# Side-chain replacements in a nanobody against a helix-turn-helix protein

The target is a helix-turn-helix type 11 domain-containing protein, or possibly one domain of it. Its site combines a helical surface with a neighbouring strand and loops.

Target sequence: MSQKIKDKKPLHWPTLNTVLMVESMLRNMNKSVISIAELKRKLPRQINHNTLVLILQYLEMSNKIAFGLKGITWIYNDNPKLKKAIYEGFEI

Starting nanobody (VHH) sequence: QVQLVESGGALVQPGGSLRLSCAASGRGFSAYSMRWYRQAPGKEREWVAYITHYLGITLYEDSVKGRFTISRDDARNTVYLQMNSLKPEDTAVYYCAASRITLRGIQYYWGQGTQVTVSS

The predicted pose of the binder on its target:
């Protein structure tokens, strides 16, 4: 992967604050599912698209979100009462 | 980009066990999170189980916890659903589905289904 470093393509690495901002929005939303477009509109500040995708990939790998046909669902179960929202977010 | 084919559905008696398979063809199976859904006659399709890509963390709908186990074998491009202690209410067509996010958005694919019937 040394060739990747020499390609000079910028990689937008999020700050921790930016990751936490996206996570907090998804964790605390009233909806069971949100589209990527609506998430961008609801975030308190603008975010580069490629950076947002990287954050979402990280949150999925961390078992906090899942991707369905209608968008993004918070699935991390630190509150059992959120199970209804998880089920509805996996709706086909 | 990925095609999914379920198999292993059968008629089984209550209390029995059955293992479903979902074979994937196409590229990049290991990058997809995988799900099982089911649809009983006259009912809406419902989520059953979920397994992440990479670490293979699992999540289950409450009515199947402790009875069903989702697993994946990335070397064989296959996801499984082991169903134990089957009940008549588990009768349904079972579907697998695959999802991931890319720069182009959420990619989501599902198969044609396999019939499971639990009856005396």
């Amino acid at each position: 992967m040394s060739q990747k470093i020499k390609d000079k393509k910028p990689l937008h690495w999020p700050t921790l604050n930016t990751v936490l901002m996206v996570e907090s929005m998804l964790r605390n939303m009233n909806k069971s599912v949100i589209s990527i477009a609506e998430l961008k509109r609801k975030l308190p500040r603008q975010i580069n698209h490629n950076t947002l995708v990287l954050i979402l990939q990280y949150l999925e790998m961390s078992n906090k979100i899942a991707f369905g046909l209608k968008g993004i669902t918070w699935i991390y179960n630190d509150n059992p009462k959120l199970k209804k929202a998880i089920y509805e977010g996996f709706e086909i | 980009q990925v095609q999914l084919v379920e198999s292993g559905g059968a008629l089984v008696q209550p209390g029995g066990s059955l293992r479903l398979s979902c074979a994937a063809s196409g590229r990049g199976f290991s990058a997809y999170s995988m799900r099982w859904y089911r649809q009983a006659p006259g009912k809406e399709r419902e989520w059953v189980a979920y397994i992440t890509h990479y670490l293979g963390i699992t999540l289950y709908e409450d009515s199947v916890k402790g009875r069903f186990t989702i697993s994946r074998d990335d070397a064989r491009n296959t996801v499984y659903l082991q169903m134990n202690s089957l009940k008549p209410e588990d009768t349904a067509v079972y579907y697998c589905a695959a999802s991931r996010i890319t720069l182009r958005g959420i990619q989501y694919y599902w198969g044609q289904g396999t019939q499971v019937t639990v009856s005396s």

Numbering is sequential along each chain and follows no antibody scheme. All structures and effects on binding are computed rather than measured. Each design makes replacements in the parent, the best nanobody so far, which stays the same unless a design is said to be carried forward.

## Leu55→Thr

This CDR2 replacement is predicted to be harmless but brings no gain. Leucine only grazes target Met61, whereas threonine hydrogen-bonds to target Asn63. The new bond may simply offset bonds to water that it displaces.

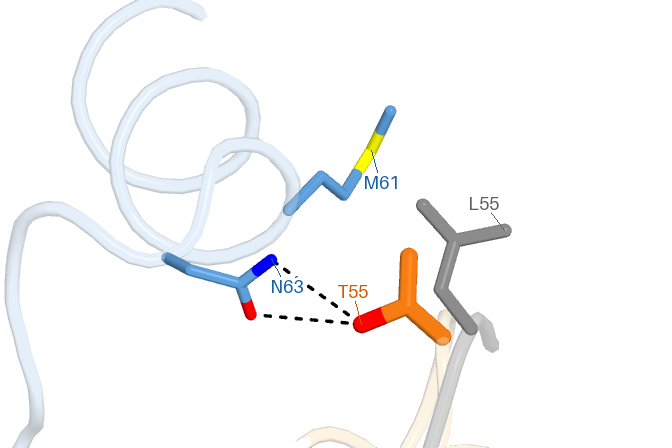
Leu55→Thr beside target Met61 and Asn63, with the old side chain gray, the new one orange and target residues blue. Each close-up shows one of several predicted models, with close polar atoms joined by dashes; the text follows the consensus of the predictions, so the two can differ.

## Ser99→His

Ser99→His is predicted to destabilize the complex. The CDR3 serine hydrogen-bonds to the backbone of target Phe67, and the variant cannot be placed with confidence. An imidazole ring is probably too bulky so close to the strand.

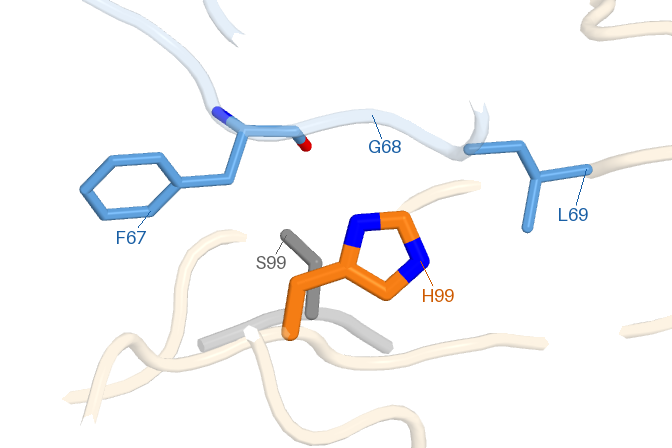
Ser99→His with target Phe67, Gly68 and Leu69.

## Ile106→His

The Ile106→His design is expected to be a much weaker binder. In CDR3, isoleucine rests against target Ile36, Phe67 and Gly71; with histidine, no reliable arrangement emerges. A polar ring seems ill suited to this nonpolar patch.

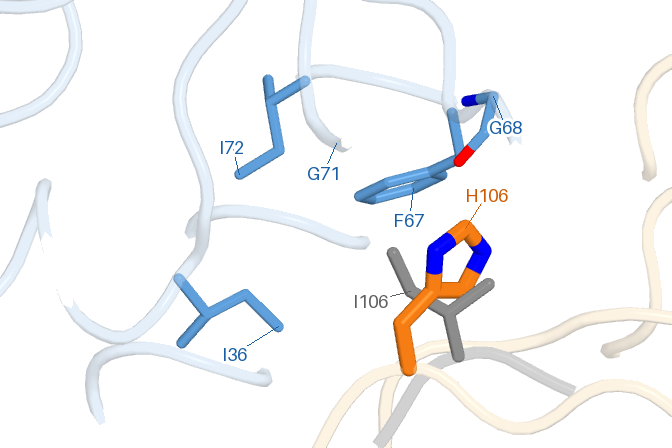
Ile106→His with target Ile36, Phe67 and Gly71.

## Ile101→Leu

Ile101→Leu is predicted to be helpful and is carried forward. Both CDR3 residues contact target Leu56, Gln57 and Phe67 and hydrogen-bond to Gln57 through their own backbone, but leucine trades target Ile36 for Val53. Branching farther from the backbone may fit the helix better. Elsewhere, binder Trp47 loses contact with target Tyr87.

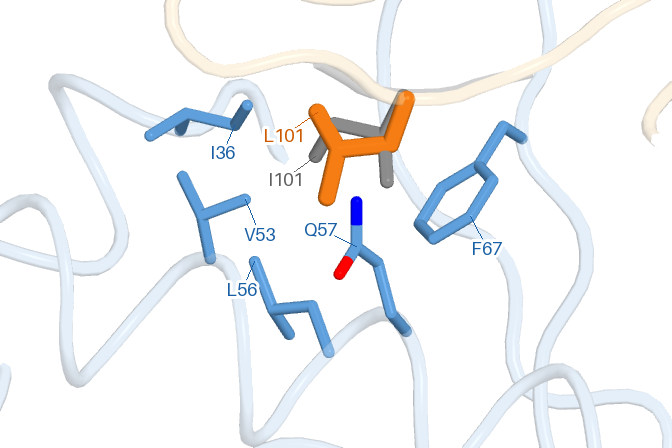
Ile101→Leu among target Ile36, Val53, Leu56, Gln57 and Phe67.

## Thr52→Gly + Leu103→Val + Ile106→Asn

Together, these replacements are predicted to destabilize the complex severely. Gly52 loses threonine's hydrogen bond to target Asn63, while Val103 keeps leucine's contacts with target His49, Asn50 and Val53. Asn106 exchanges nonpolar packing for a bond to the backbone of target Gly68, and binder Leu101 stops packing against target Gln57. The changes at 52 and 106 are plausible causes, but neither is isolated.

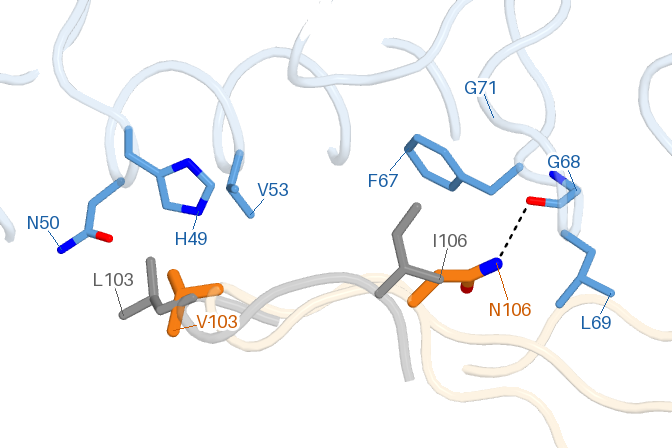
Leu103→Val and Ile106→Asn with target His49, Asn50, Val53, Phe67 and Gly68.

## Ser33→Asn

In CDR1, Ser33→Asn is predicted to be harmful. Both side chains hydrogen-bond to target Glu60, so the contacts do not explain the difference.

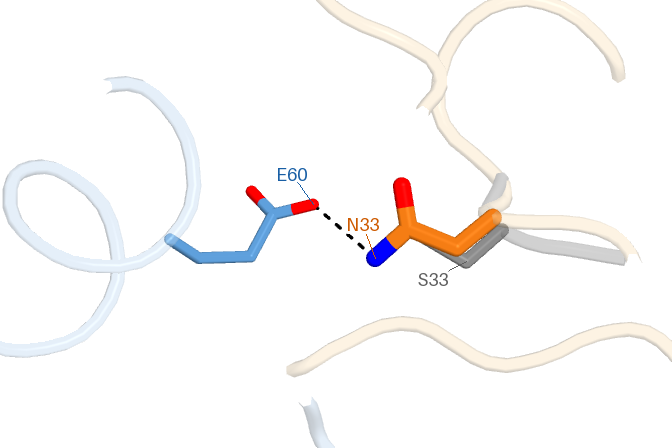
Ser33→Asn beside target Glu60.

## Tyr50→Arg

With Tyr50→Arg in CDR2, the nanobody is expected to be a weaker binder. Arginine retains the packing against target Ala66 and Ile75, adding a salt bridge to Glu60 and a hydrogen bond to Asn63. Binder Thr52 and Leu55 gain contacts with target Met61, but binder Ser99 loses its bond to the target Phe67 backbone. That loss, or the cost of burying a charge, may outweigh the additions.

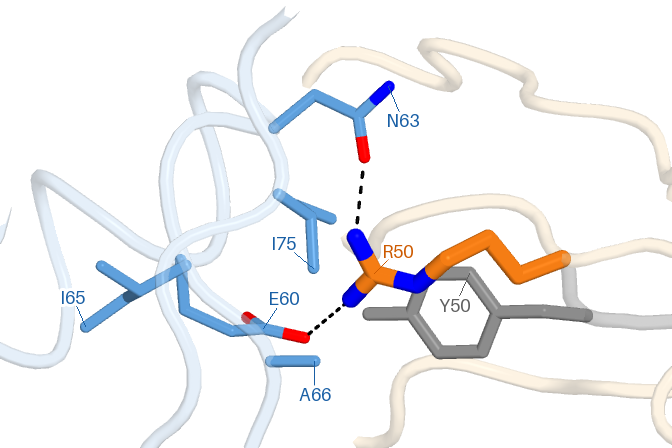
Tyr50→Arg with target Glu60, Asn63, Ala66 and Ile75.

## Leu101→Lys

Leu101→Lys is predicted to be very harmful. Leucine sits among target Val53, Leu56, Gln57 and Phe67, while the lysine variant has no dependable placement. This largely hydrophobic pocket probably cannot compensate for stripping water from a charged amine.

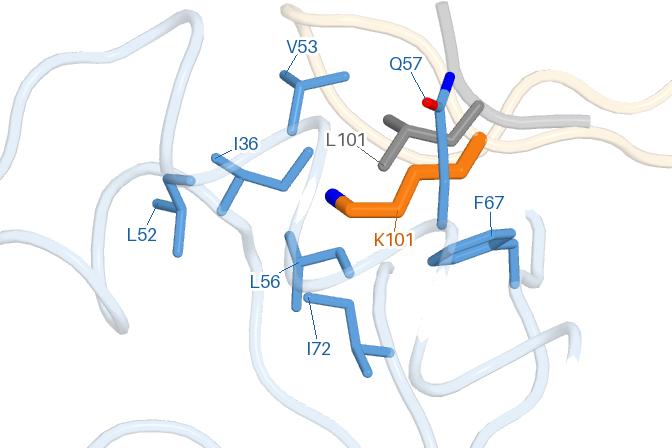
Leu101→Lys, overlaid on the parent's pose, with target Val53, Leu56, Gln57 and Phe67.

## His53→Asp

His53→Asp is predicted to destabilize the complex greatly. The CDR2 histidine hydrogen-bonds to target Glu60, so aspartate would presumably bring two negative charges together. The variant's binding geometry is too uncertain to confirm this.

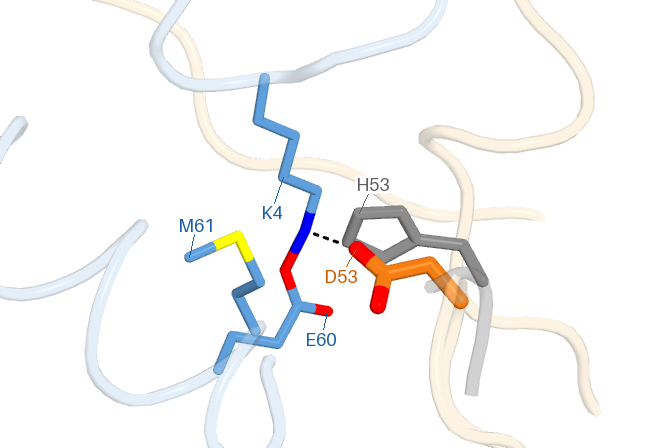
His53→Asp with target Lys4, Glu60 and Met61.

## Tyr50→Asn + Leu103→Tyr + Tyr108→Arg

This combination is expected to give a far weaker binder. In the parent, Tyr50 covers target Ala66 and Ile75, Leu103 meets target Asn50 and Val53, and Tyr108 lies on target Gly68 and Leu69. With all three packing residues altered, no convincing complex is obtained, and their effects cannot be separated.

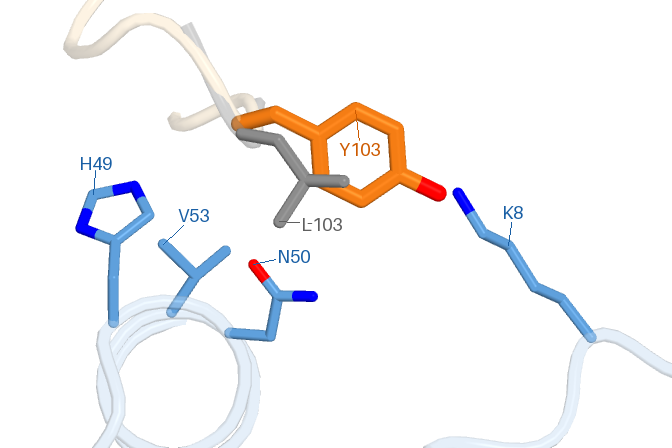
Leu103→Tyr, overlaid on the parent's pose, with target His49, Asn50 and Val53.

## Ile106→Tyr

Tyrosine in place of Ile106 is predicted to be highly harmful. Isoleucine's packing against target Ile36, Phe67 and Gly71 gives way to an ill-defined interface. As with histidine, a flat ring bearing a polar group appears to be a poor substitute for a compact aliphatic side chain.

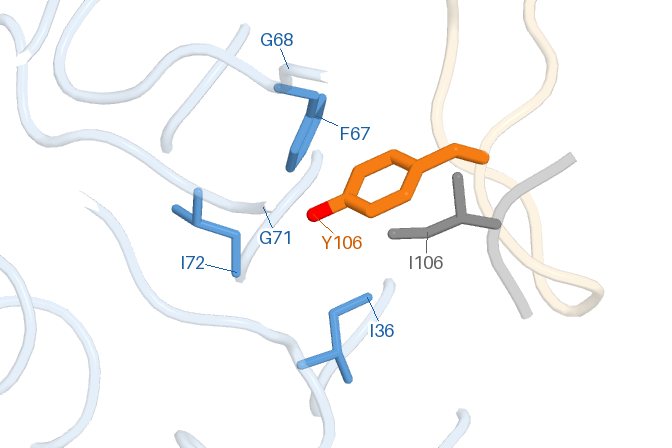
Ile106→Tyr with target Ile36, Phe67 and Gly71.

## Thr52→Asn

Thr52→Asn is predicted to stabilize the complex and is carried forward. The hydrogen bond from this CDR2 position moves from target Asn63 to the backbone of target Glu60. The longer amide side chain may reach a better-oriented partner.

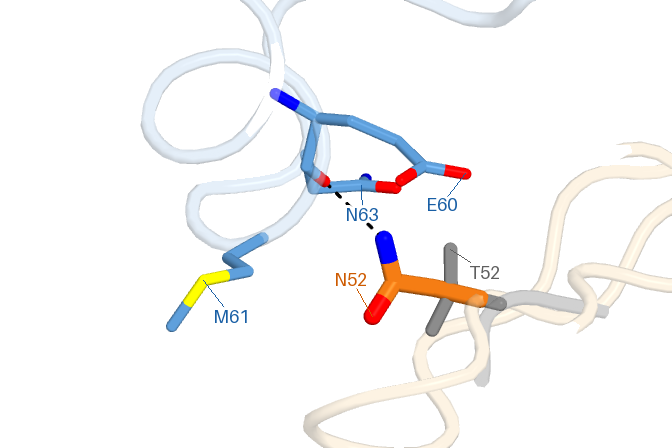
Thr52→Asn with target Glu60, Met61 and Asn63.

## Arg35→Lys + Tyr50→His + Leu101→His

These three replacements are predicted to destabilize the complex sharply. In the parent, Arg35 bonds to the target Phe67 backbone, Tyr50 contacts target Ala66 and Ile75, and Leu101 occupies the pocket by target Leu56. The variant cannot be positioned reliably. Poor tolerance of polarity at 101 would agree with the lysine result, although the other replacements may contribute.

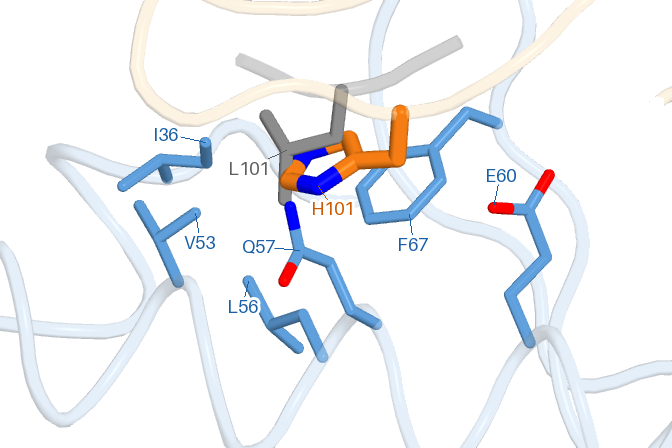
Leu101→His with target Val53, Leu56, Gln57 and Phe67.

## His53→Tyr + Leu55→Thr + Ile57→Gly

This CDR2 design is expected to be a stronger binder, and all three replacements are carried forward. Tyr53 lies against target Glu60 and Met61 in place of histidine's hydrogen bond to Glu60. Thr55 packs against target Asn63, which Gly57, unlike isoleucine, hardly reaches. Binder Asn52 also gains packing and a hydrogen bond with that asparagine. Leu55→Thr alone is neutral in an earlier parent, so the benefit probably involves the other replacements or their combination.

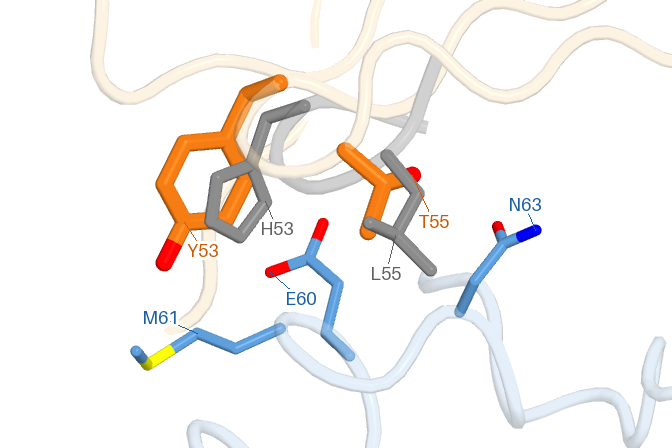
His53→Tyr and Leu55→Thr with target Glu60, Met61 and Asn63.

## Tyr50→Leu + Tyr54→Arg + Tyr108→Arg

Replacing these three tyrosines is predicted to be very harmful. They cover, respectively, target Ala66 and Ile75, target Met61, and target Gly68 and Leu69, and the variant yields no trustworthy binding geometry. Lost aromatic packing, two added charges or both could be responsible.

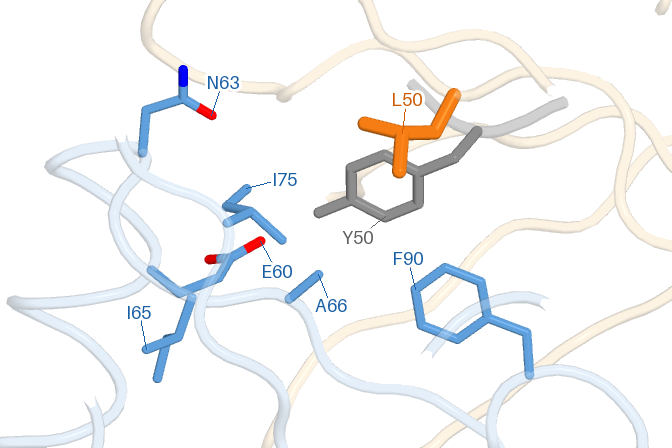
Tyr50→Leu with target Glu60, Asn63, Ala66 and Ile75.

## Thr102→Ile

Thr102→Ile is predicted to be harmless, with no clear advantage over the parent. Either CDR3 side chain only brushes target Val53 and Gln57, so extra hydrophobic surface probably has little to act on.

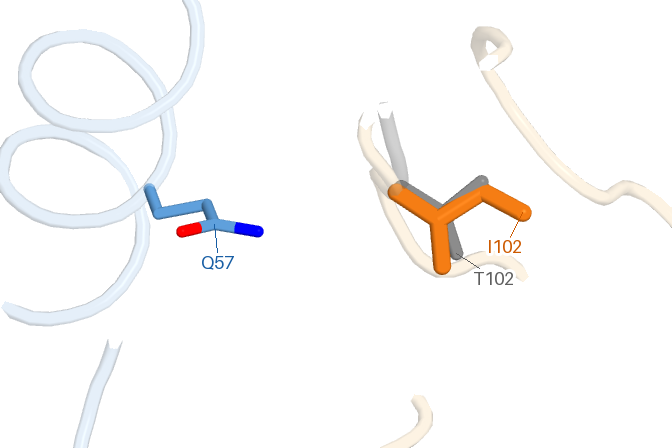
Thr102→Ile beside target Gln57.

## Tyr53→Ala

A weaker binder is expected from Tyr53→Ala. Alanine makes no persistent contact where tyrosine covers target Glu60 and Met61. Binder Tyr54 picks up packing against Glu60, apparently too little to make up for the missing ring.

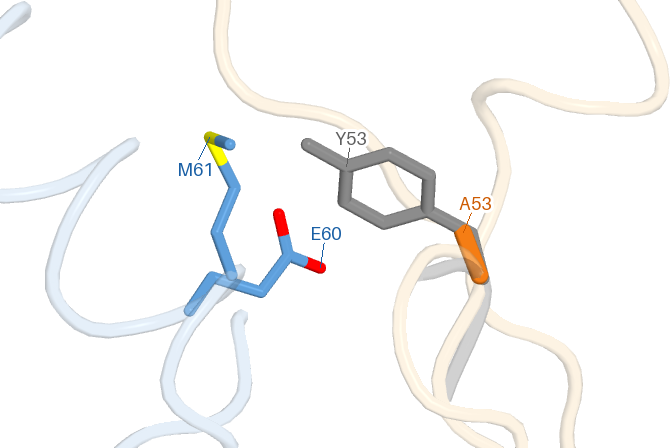
Tyr53→Ala with target Glu60 and Met61.

## Arg35→Leu

Arg35→Leu is predicted neither to stabilize nor to destabilize the complex, and the parent keeps arginine. Leucine gives up the hydrogen bond to the target Phe67 backbone and forms no lasting contact, which suggests that this CDR1 bond contributes little overall.

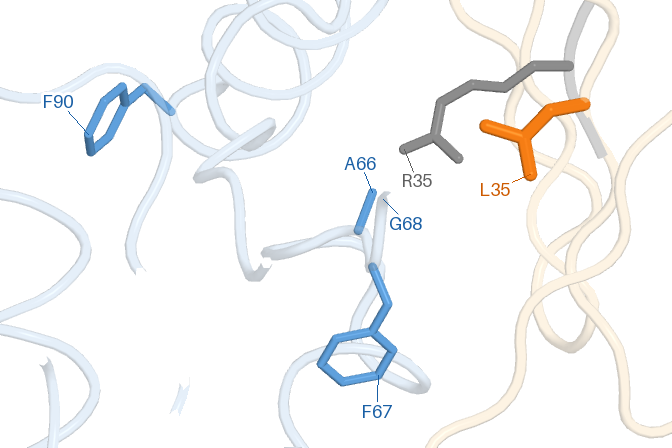
Arg35→Leu with target Ala66, Phe67, Gly68 and Phe90.

## Ile106→Ser

Ile106→Ser is predicted to destabilize the complex strongly. In this parent, isoleucine contacts target Phe67 and Gly71, whereas the serine variant has no well-defined placement. Small and large polar residues both fare badly here, pointing to lost aliphatic packing more than to crowding alone.

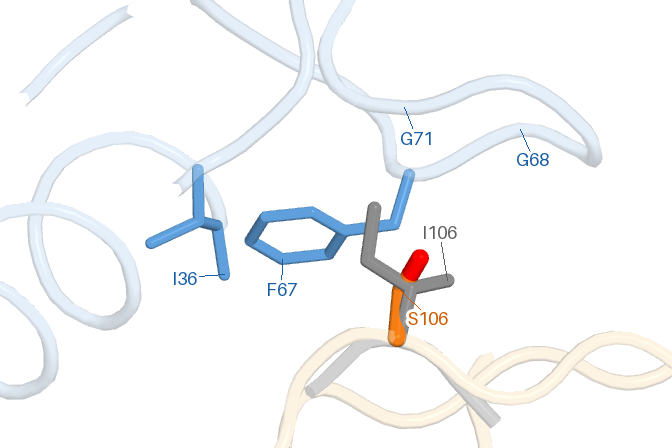
Ile106→Ser with target Ile36, Phe67 and Gly71.

## Ile101→Leu + Thr52→Asn + His53→Tyr + Leu55→Thr + Ile57→Gly

The best design overall carries these five replacements and is expected to be a much stronger binder than the starting nanobody. Its interface is predicted with moderate confidence.

Final sequence: QVQLVESGGALVQPGGSLRLSCAASGRGFSAYSMRWYRQAPGKEREWVAYINYYTGGTLYEDSVKGRFTISRDDARNTVYLQMNSLKPEDTAVYYCAASRLTLRGIQYYWGQGTQVTVSS

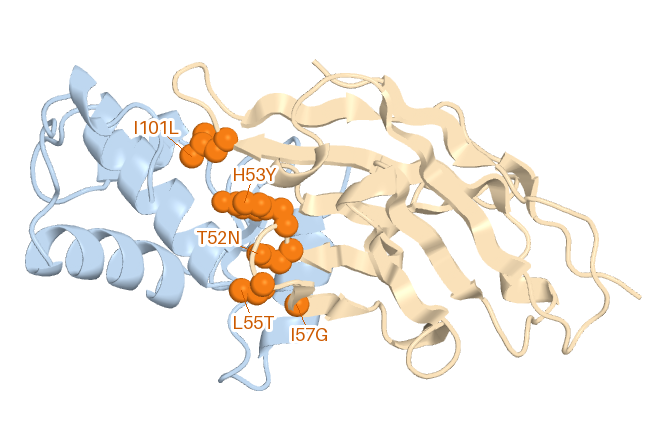
The whole final complex, with the target pale blue, the binder pale orange and side chains that differ from the start as orange spheres.

## What the predictions favor

In CDR3, the predictions favor aliphatic side chains around target Phe67: leucine at binder position 101, reaching the helix, and isoleucine at 106. A small hydrogen-bonding serine suits position 99. Binder Leu103 and Tyr108 extend the packing, although neither is varied alone.

Around target Glu60, Met61 and Asn63, they favor neutral hydrogen-bonding residues, binder Ser33 and Asn52, beside an aromatic ring at 53, accompanied by Thr55 and Gly57. Tyrosine is preferred at binder position 50, over target Ala66 and Ile75. Binder positions 35 and 102 each tolerate the single replacement tried.

The predictions argue against polar residues at binder position 106, a positive charge at 101 or 50, an acid at 53 near target Glu60, and larger side chains at 33 or 99. An added hydrogen bond or salt bridge does not by itself improve predicted binding to this target.